# A nanobody against a YolD-like protein

The target was a YolD-like protein from Bacillota.

Target sequence: MKEKINRAAQFMPFDALKGLQQALREREEKMSRVSKKELTEEQNEQISCKLNLLCKGDYAEVIYYLKGHYLSLGGRVTEINAPYKYLVILNRKIPFSEIYKISLGEGKTD

Starting nanobody, numbered sequentially along the chain: DVQLQASGGGSVQAGGSLRLSCVASQNISSFNHSGWYRQVPGSQRERVALISSRMTYIAGSVEGRFTISRDNAKNSIYLQMNNLKPEDSAVYYCRAFRGELYWGQGTQVTVSS

Predicted complex (target, then binder):
Amino acid sequence: MKEKINRAAQFMPFDALKGLQQALREREEKMSRVSKKELTEEQNEQISCKLNLLCKGDYAEVIYYLKGHYLSLGGRVTEINAPYKYLVILNRKIPFSEIYKISLGEGKTD
Amino acid sequence: DVQLQASGGGSVQAGGSLRLSCVASQNISSFNHSGWYRQVPGSQRERVALISSRMTYIAGSVEGRFTISRDNAKNSIYLQMNNLKPEDSAVYYCRAFRGELYWGQGTQVTVSS
Repeated sequence: MKEKINRAAQFMPFDALKGLQQALREREEKMSRVSKKELTEEQNEQISCKLNLLCKGDYAEVIYYLKGHYLSLGGRVTEINAPYKYLVILNRKIPFSEIYKISLGEGKTD
Repeated sequence: DVQLQASGGGSVQAGGSLRLSCVASQNISSFNHSGWYRQVPGSQRERVALISSRMTYIAGSVEGRFTISRDNAKNSIYLQMNNLKPEDSAVYYCRAFRGELYWGQGTQVTVSS
């Protein structure tokens, strides 16, 4: 797959080669997307319990879903908004509904 | 408002035990959660243990040695510290959350080797 495109790129102008490489990168990203996993009732309860133990200033690590990918982020929670159901770590707003896993960490706090 | 008074600190040799107590001025069953933090001079406070009506949390560094509990009738939150190590030496603070955070004064724990 990748090698077929490299052979075609051999005879293209530089500007056309950059456009082809970008299109291939975009297709690869689209194909690497995964569906959002369904959480069990137990998993949702664990997330809810841990969210109730967090306050602004506490350290947390989250695995969350964003646009077809699971991402990991850890840091000090700068905002927890229960009415609007999100938290903020490293200027990233993470909806509670997109959390796959949350950990309070190994006792770190800022 | 909520006032928290921590006690039970002191000096103990490594391997020893201490029990910290935190008495709240209001019914602790109304708290979302409460627990214990500790701080060594020059470092930030670290989370040690939390308790709510739904679950407890114990930091990995003290798991198996420390236990958190509460007694709603006495408005008290306890930290039982067993098999103490010199690295457990710190000022221990009681914290509670009910819409806002409330901190108790610290109690010093000193573990000599």

No experiment stood behind the structures or binding outcomes described here; all were computed predictions.

## The surface around target L53 and C55

In round 1, the predicted effect of L50->W + R95->K was greatly reduced target engagement relative to the starting design, which remained the template (the best design so far). Binder L50, in CDR2, had rested on target L53, while R95, in CDR3, had touched target C55 and formed a salt bridge with target D58. The variant could not be placed reliably. Lysine preserves the charge, so the bulk of tryptophan was a plausible cause, but neither mutation was tested alone.

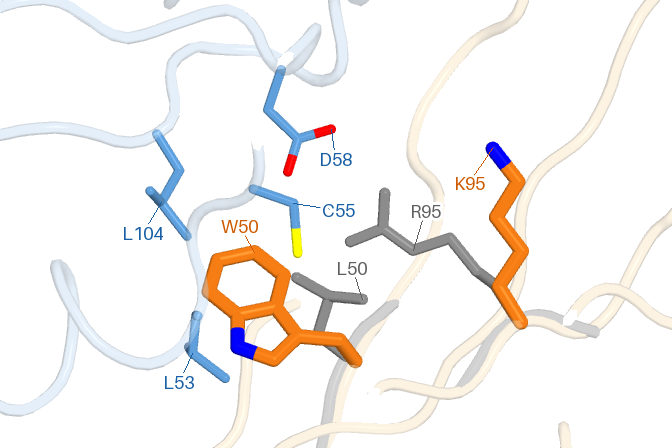
L50->W + R95->K overlaid on the template's pose, with old side chains in gray, new ones in orange, and target L53, C55, D58 and L104 in blue. Only one of the repeated predictions is pictured each time, with dashes for its possible hydrogen bonds; the text follows the consensus of the predictions, so the two can differ.

Against the target, the Y57->F + R95->H variant of round 2 was predicted to perform better, and it became the template. In CDR2, Y57 had touched target L104 and hydrogen-bonded to the backbone of target G105. F57 gave up that bond but lay across target L104, G107 and T109, suggesting that a ring without a hydroxyl settled more fully there. Binder H95 lost the salt bridge to target D58 and only grazed target C55. Elsewhere, binder N32 gained a backbone hydrogen bond to target N52, and binder R47 and M55 gained packing against target D58 and T109, respectively.

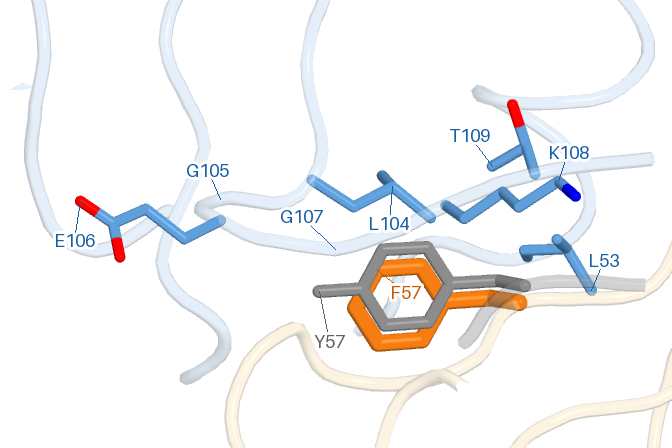
Y57->F beside target L104, G105, G107 and T109.

Due to S52->R + L101->V in round 3, the modelled interaction was severely undermined, and the template stood. S52, in CDR2, had brushed target N52 and L53, and L101, in CDR3, had leaned on target C55. No dependable binding geometry emerged. A long, charged arginine may not have fitted beside the target helix, although the shorter valine could also have contributed.

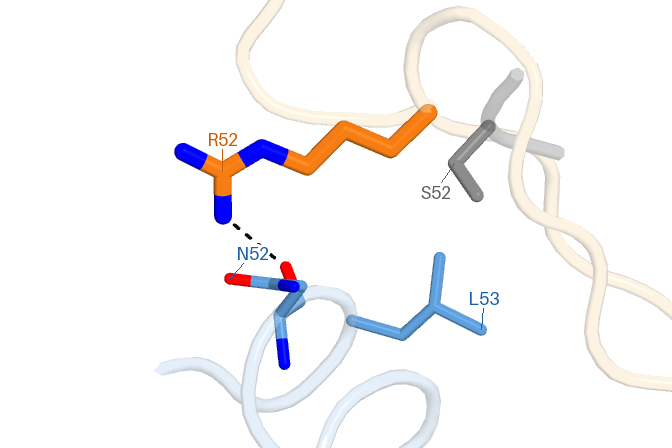
S52->R beside target N52 and L53.

In round 4, H33->S + F97->Y improved predicted engagement, and both mutations entered the template. In CDR1, H33 had hydrogen-bonded to the backbone of target N52; the smaller S33 bonded to that of target L53 and still packed against this leucine. In CDR3, Y97 kept the contact with target C55 and extended it to K56. Binder L50 also reached target C55, while framework Y37 packed against target D58 and framework R47 formed a salt bridge to it. The binder's N32 bond and L101 packing were lost. Together, the mutations may have seated the nanobody more snugly at the end of the helix.

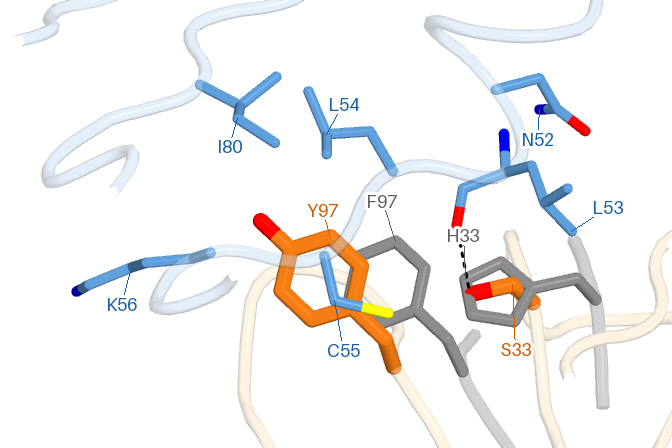
H33->S + F97->Y with target N52, L53, C55 and K56.

## CDR2 and the target's C-terminal strand

The T56->L + L101->W variant of round 5 was predicted to perform far worse than the template and was dropped. Binder T56 had shared a backbone hydrogen bond with target D110, and binder L101 had only skimmed target C55 and K56. The variant had no trustworthy placement. Threonine favors an extended backbone and may have supported the strand pairing, while tryptophan may have crowded the edge of the interface.

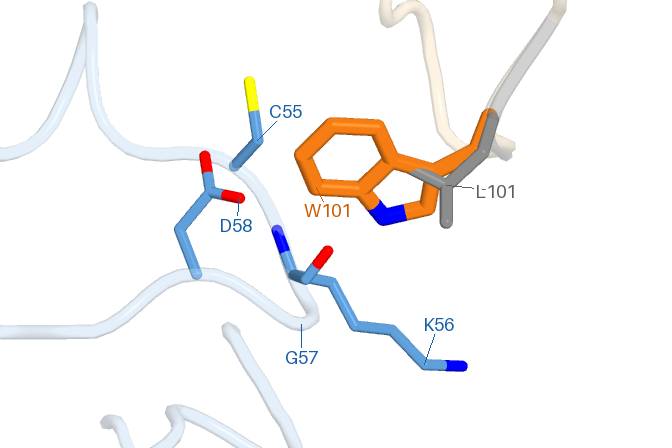
L101->W overlaid on the template's pose near target C55, K56 and D58.

With F57->L + L101->Q in round 6, the computed interaction was greatly weakened, and the template was kept. Binder F57 had covered target L104, E106, G107 and T109, whereas leucine reached only L104. Binder Q101 touched target C55. The nanobody shifted, gaining a hydrogen bond from its Q44 to target R76 but losing its S33 hydrogen bond and the contacts of its L50 and M55 with target C55 and T109, respectively. A broad, flat ring may have been needed to hold the orientation.

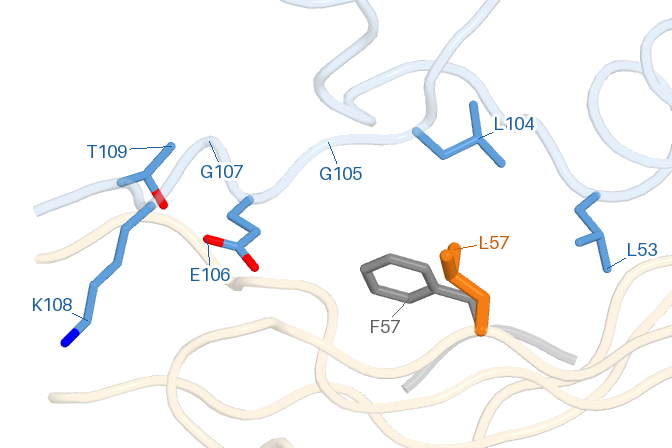
F57->L beside target L104, E106, G107 and T109.

In round 7, S33->L + F57->H sharply reduced predicted engagement and was not carried forward. No credible complex was found. Leucine could not supply serine's side-chain hydrogen bond to the backbone of target L53, and histidine offered a smaller, more polar ring to the patch around target L104. Either change could have been responsible.

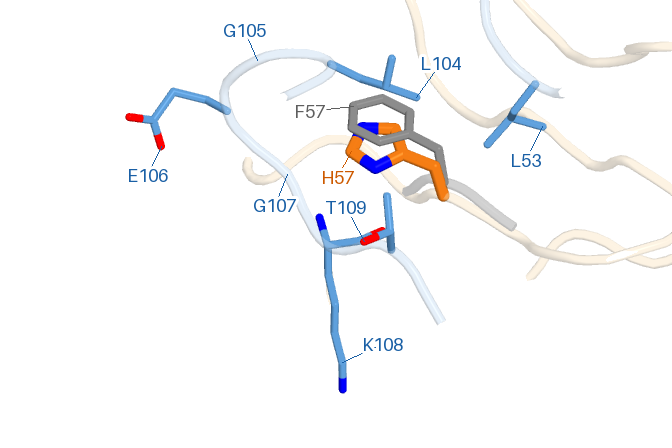
F57->H overlaid on the template's pose near target L104, G107 and T109.

Against the target, the S33->N + F57->Y variant of round 8 performed far worse in the prediction and was set aside. Binder N33 hydrogen-bonded to the backbone of target N52 as well as L53. Binder Y57 kept most of the ring's packing but now met target E106 through a hydrogen bond to its backbone. Binder S52 also bonded to target N52, while binder L50 and R54 lost packing against target C55 and S48, respectively. Polar groups must shed water to pair, so the added bonds may not have repaid the lost packing.

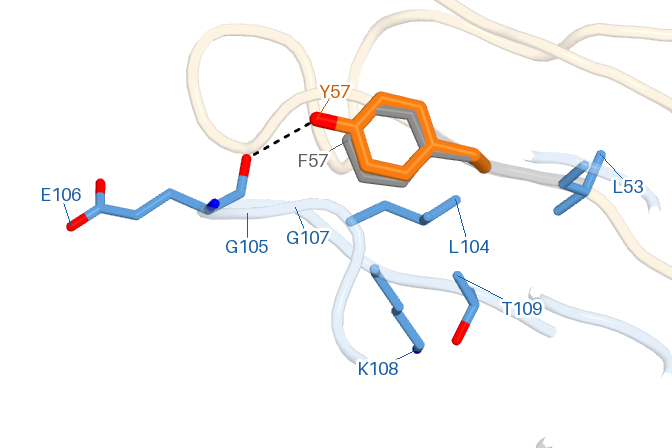
F57->Y beside target L104, E106, G107 and T109.

## The target helix and the neighboring strand

Due to S33->N + L50->Y in round 9, the predicted interaction was badly undermined, leaving the template unchanged. Binder S33 and L50 had both contacted target L53, with L50 also touching target C55. The variant found no convincing orientation. Both mutations added bulk, and together with round 1 this suggested that there was little spare room around target L53.

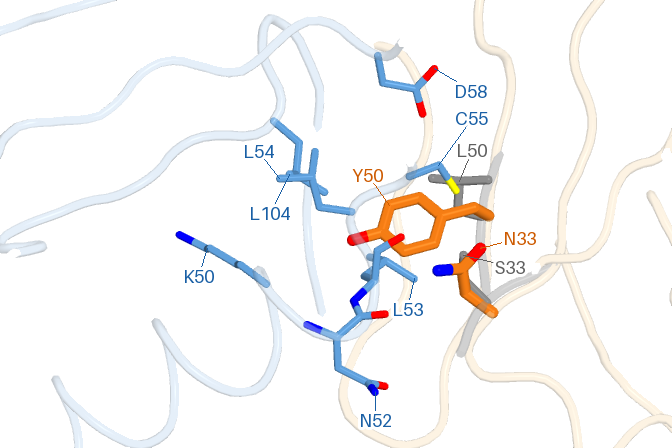
S33->N + L50->Y overlaid on the template's pose near target N52, L53 and C55.

In round 10, the computed effect of S33->P + M55->F was a large loss of engagement, and neither mutation was kept. The bound arrangement was uncertain. Proline removed the hydroxyl available to the backbone of target L53 and would have constrained CDR1. Binder M55 had spanned C49, K50 and L53 on the target helix and T109 on the strand, a space that may suit a flexible chain better than a rigid ring.

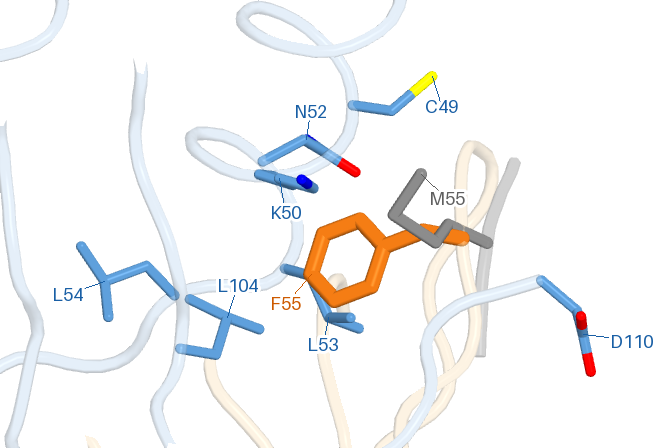
M55->F overlaid on the template's pose near target C49, K50 and L53.

The R54->Y + F57->H variant of round 11 was predicted to bind far less well than the template and was discarded. R54, in CDR2, had formed a salt bridge with target E45, hydrogen-bonded to target S48 and lain along S48 and C49. Tyrosine could not replace that charge, and histidine again made binder position 57 more polar. Without a reliable complex, both remained only possible causes.

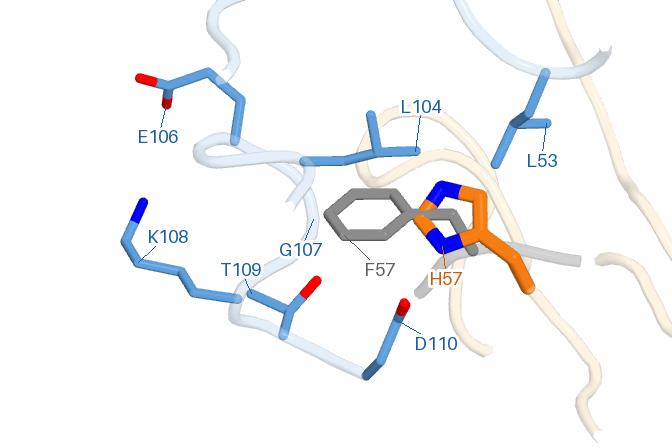
F57->H beside target L104, E106, G107 and T109.

With F57->Y + Y97->L in round 12, the modelled interaction was much weakened, and the template stayed. The variant could not be positioned with confidence. A hydroxyl returned to the ring that had faced the target's C-terminal strand, and CDR3 lost the ring that had covered target C55 and K56. As in rounds 2 and 8, the design with phenylalanine at binder position 57 came out ahead, though each comparison involved a second mutation.

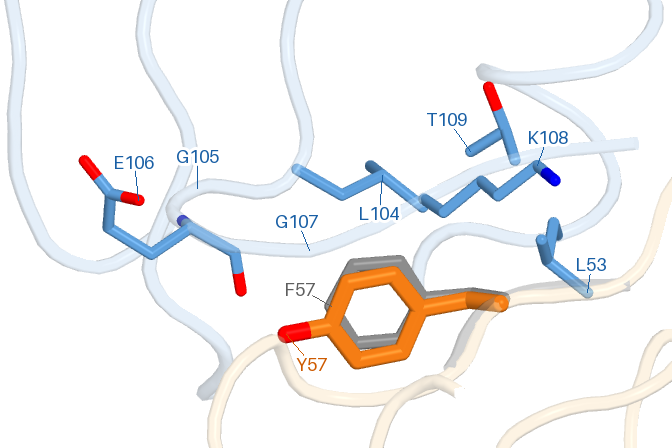
F57->Y overlaid on the template's pose near target L104, E106 and T109.

In round 13, T56->V + I58->V greatly reduced predicted engagement and was rejected. These CDR2 positions kept their backbone hydrogen bonds to target D110 and K108, respectively, so their own contacts did not explain the result. Farther away, binder L101 regained target C55, but binder S33 lost its hydrogen bond, and binder Y37 and L50 lost packing against target D58 and C55. Even these modest changes may have altered how the rest of the nanobody sat.

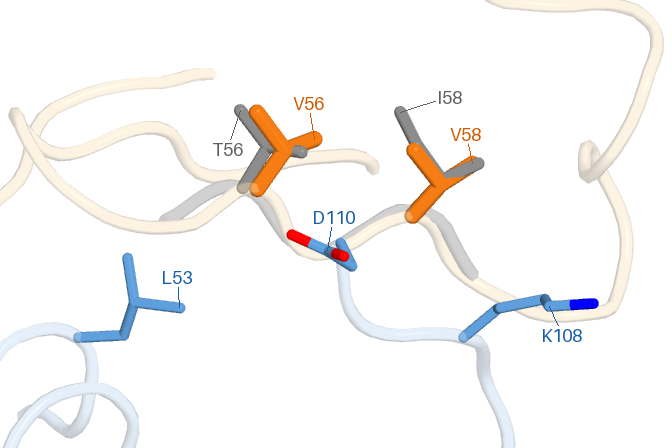
T56->V + I58->V with target L53, K108 and D110.

## CDR3 and the adjoining CDR2 contacts

Against the target, the H95->R + Y97->F variant of round 14 was predicted to perform worse, and the template was retained. Binder R95 touched target C55, as histidine had, and restored the salt bridge to target D58. Binder F97 kept target C55 but lost K56, and binder L101 regained its packing. Meanwhile, framework Y37 and R47 lost their packing against target D58, and R47 lost its salt bridge. One ion pair had apparently been traded for another.

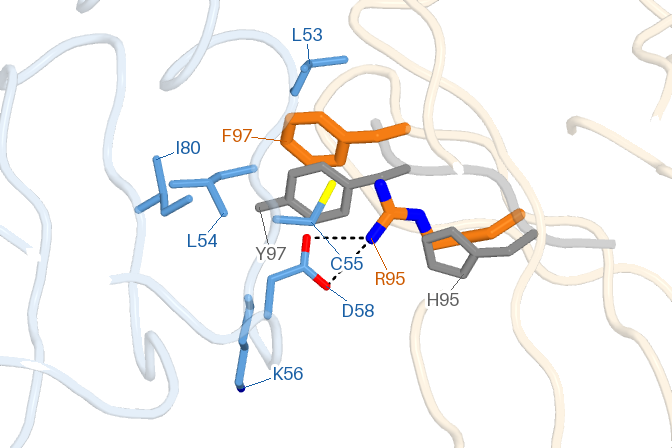
H95->R + Y97->F with target C55, K56 and D58.

Due to M55->F + Y97->F in round 15, the computed interaction was severely undermined, and the pair was abandoned. No reliable pose was obtained. As in round 10, phenylalanine may have fitted poorly where methionine had lain between the target's helix and strand. Removing the hydroxyl of binder Y97 may also have cost the contact with target K56.

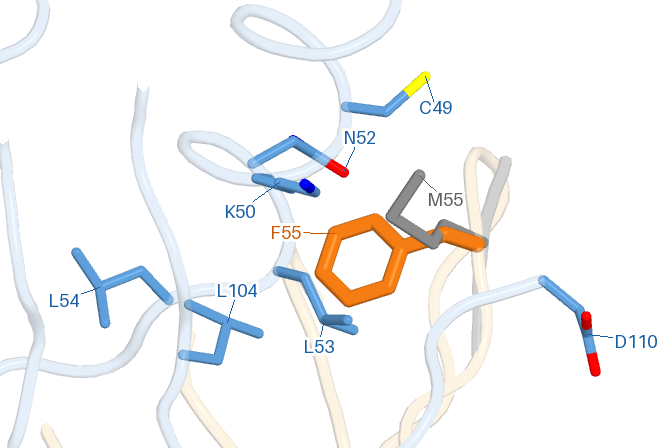
M55->F overlaid on the template's pose near target C49, K50 and L53.

In round 16, the predicted effect of H95->R + L101->D was improved engagement, and the variant became the template. Binder R95 kept histidine's contact with target C55, adding a salt bridge to target D58 and a hydrogen bond to the backbone of target K56. Unlike in round 14, the framework contacts survived. Binder L101 had grazed target C55 and K56, whereas D101 made no consistent target contact. Its negative charge may have helped position the arginine, or retaining binder Y97 may have made the difference.

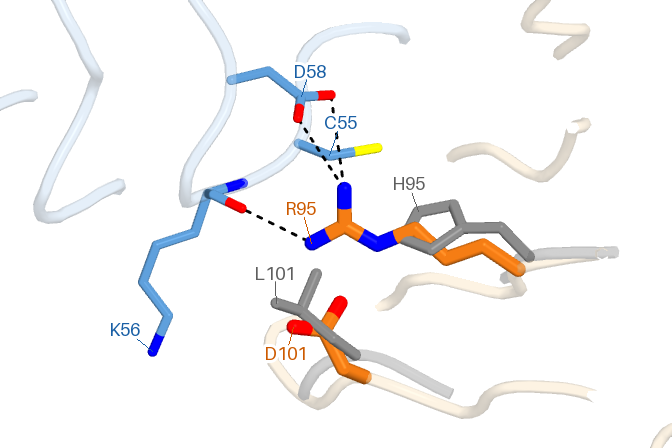
H95->R + L101->D with target C55, K56 and D58.

The R54->V + F57->I variant of round 17 was predicted to perform far worse than the template and was not adopted. Its placement was unresolved. Valine lacked the reach and charge to pair with target E45, and branched isoleucine probably could not cover target L104, E106, G107 and T109 as the flat ring had.

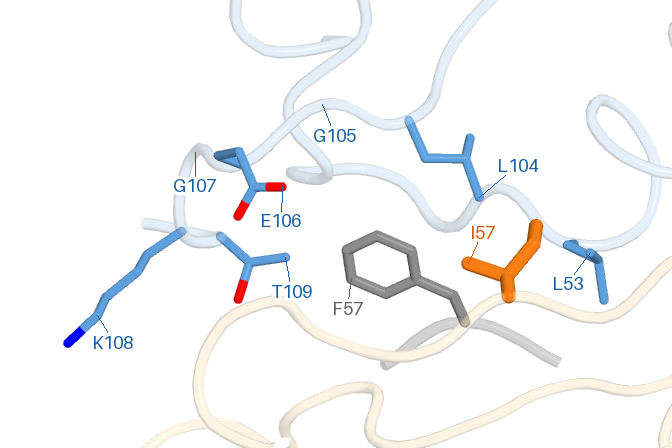
F57->I beside target L104, E106, G107 and T109.

## The interface as a whole

The best design came from round 16 and carried H33->S + Y57->F + F97->Y + L101->D, with position 95 back at its original arginine. It was predicted to bind far better than the starting nanobody, through a confidently modelled interface.

Final sequence: DVQLQASGGGSVQAGGSLRLSCVASQNISSFNSSGWYRQVPGSQRERVALISSRMTFIAGSVEGRFTISRDNAKNSIYLQMNNLKPEDSAVYYCRAYRGEDYWGQGTQVTVSS

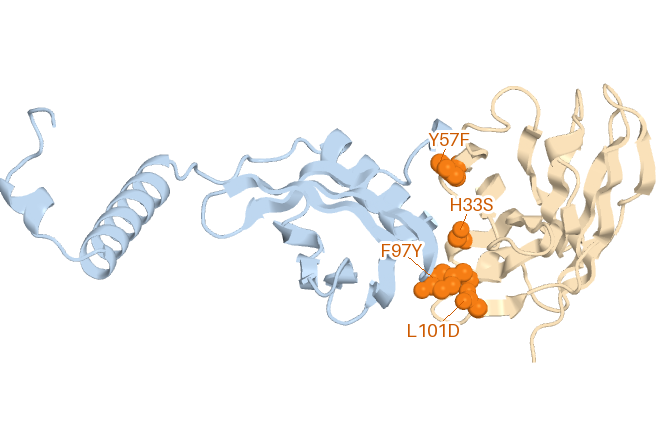
The final complex, with the target in pale blue, the binder in pale orange and the side chains that differ from the start as orange spheres.

Along the target helix, the predictions favored a small hydrogen-bond donor at binder position 33, leucine at 50 and flexible methionine at 55, all gathered around target L53, with binder R54 paired to target E45. Along the C-terminal strand, they favored a flat, nonpolar ring at binder position 57, flanked by backbone hydrogen bonds from binder T56, I58 and G60. Around target C55, K56 and D58, they favored binder Y97 and R95, accompanied by D101 and supported by framework Y37 and R47.

The predictions disfavored variants with larger residues or proline in place of binder S33, bulky side chains at 50 or 52, a rigid ring at 55, no positive charge at 54, polar or aliphatic replacements for F57, or valines at 56 and 58. Because every round changed two residues, these preferences were inferred from combinations rather than from isolated mutations.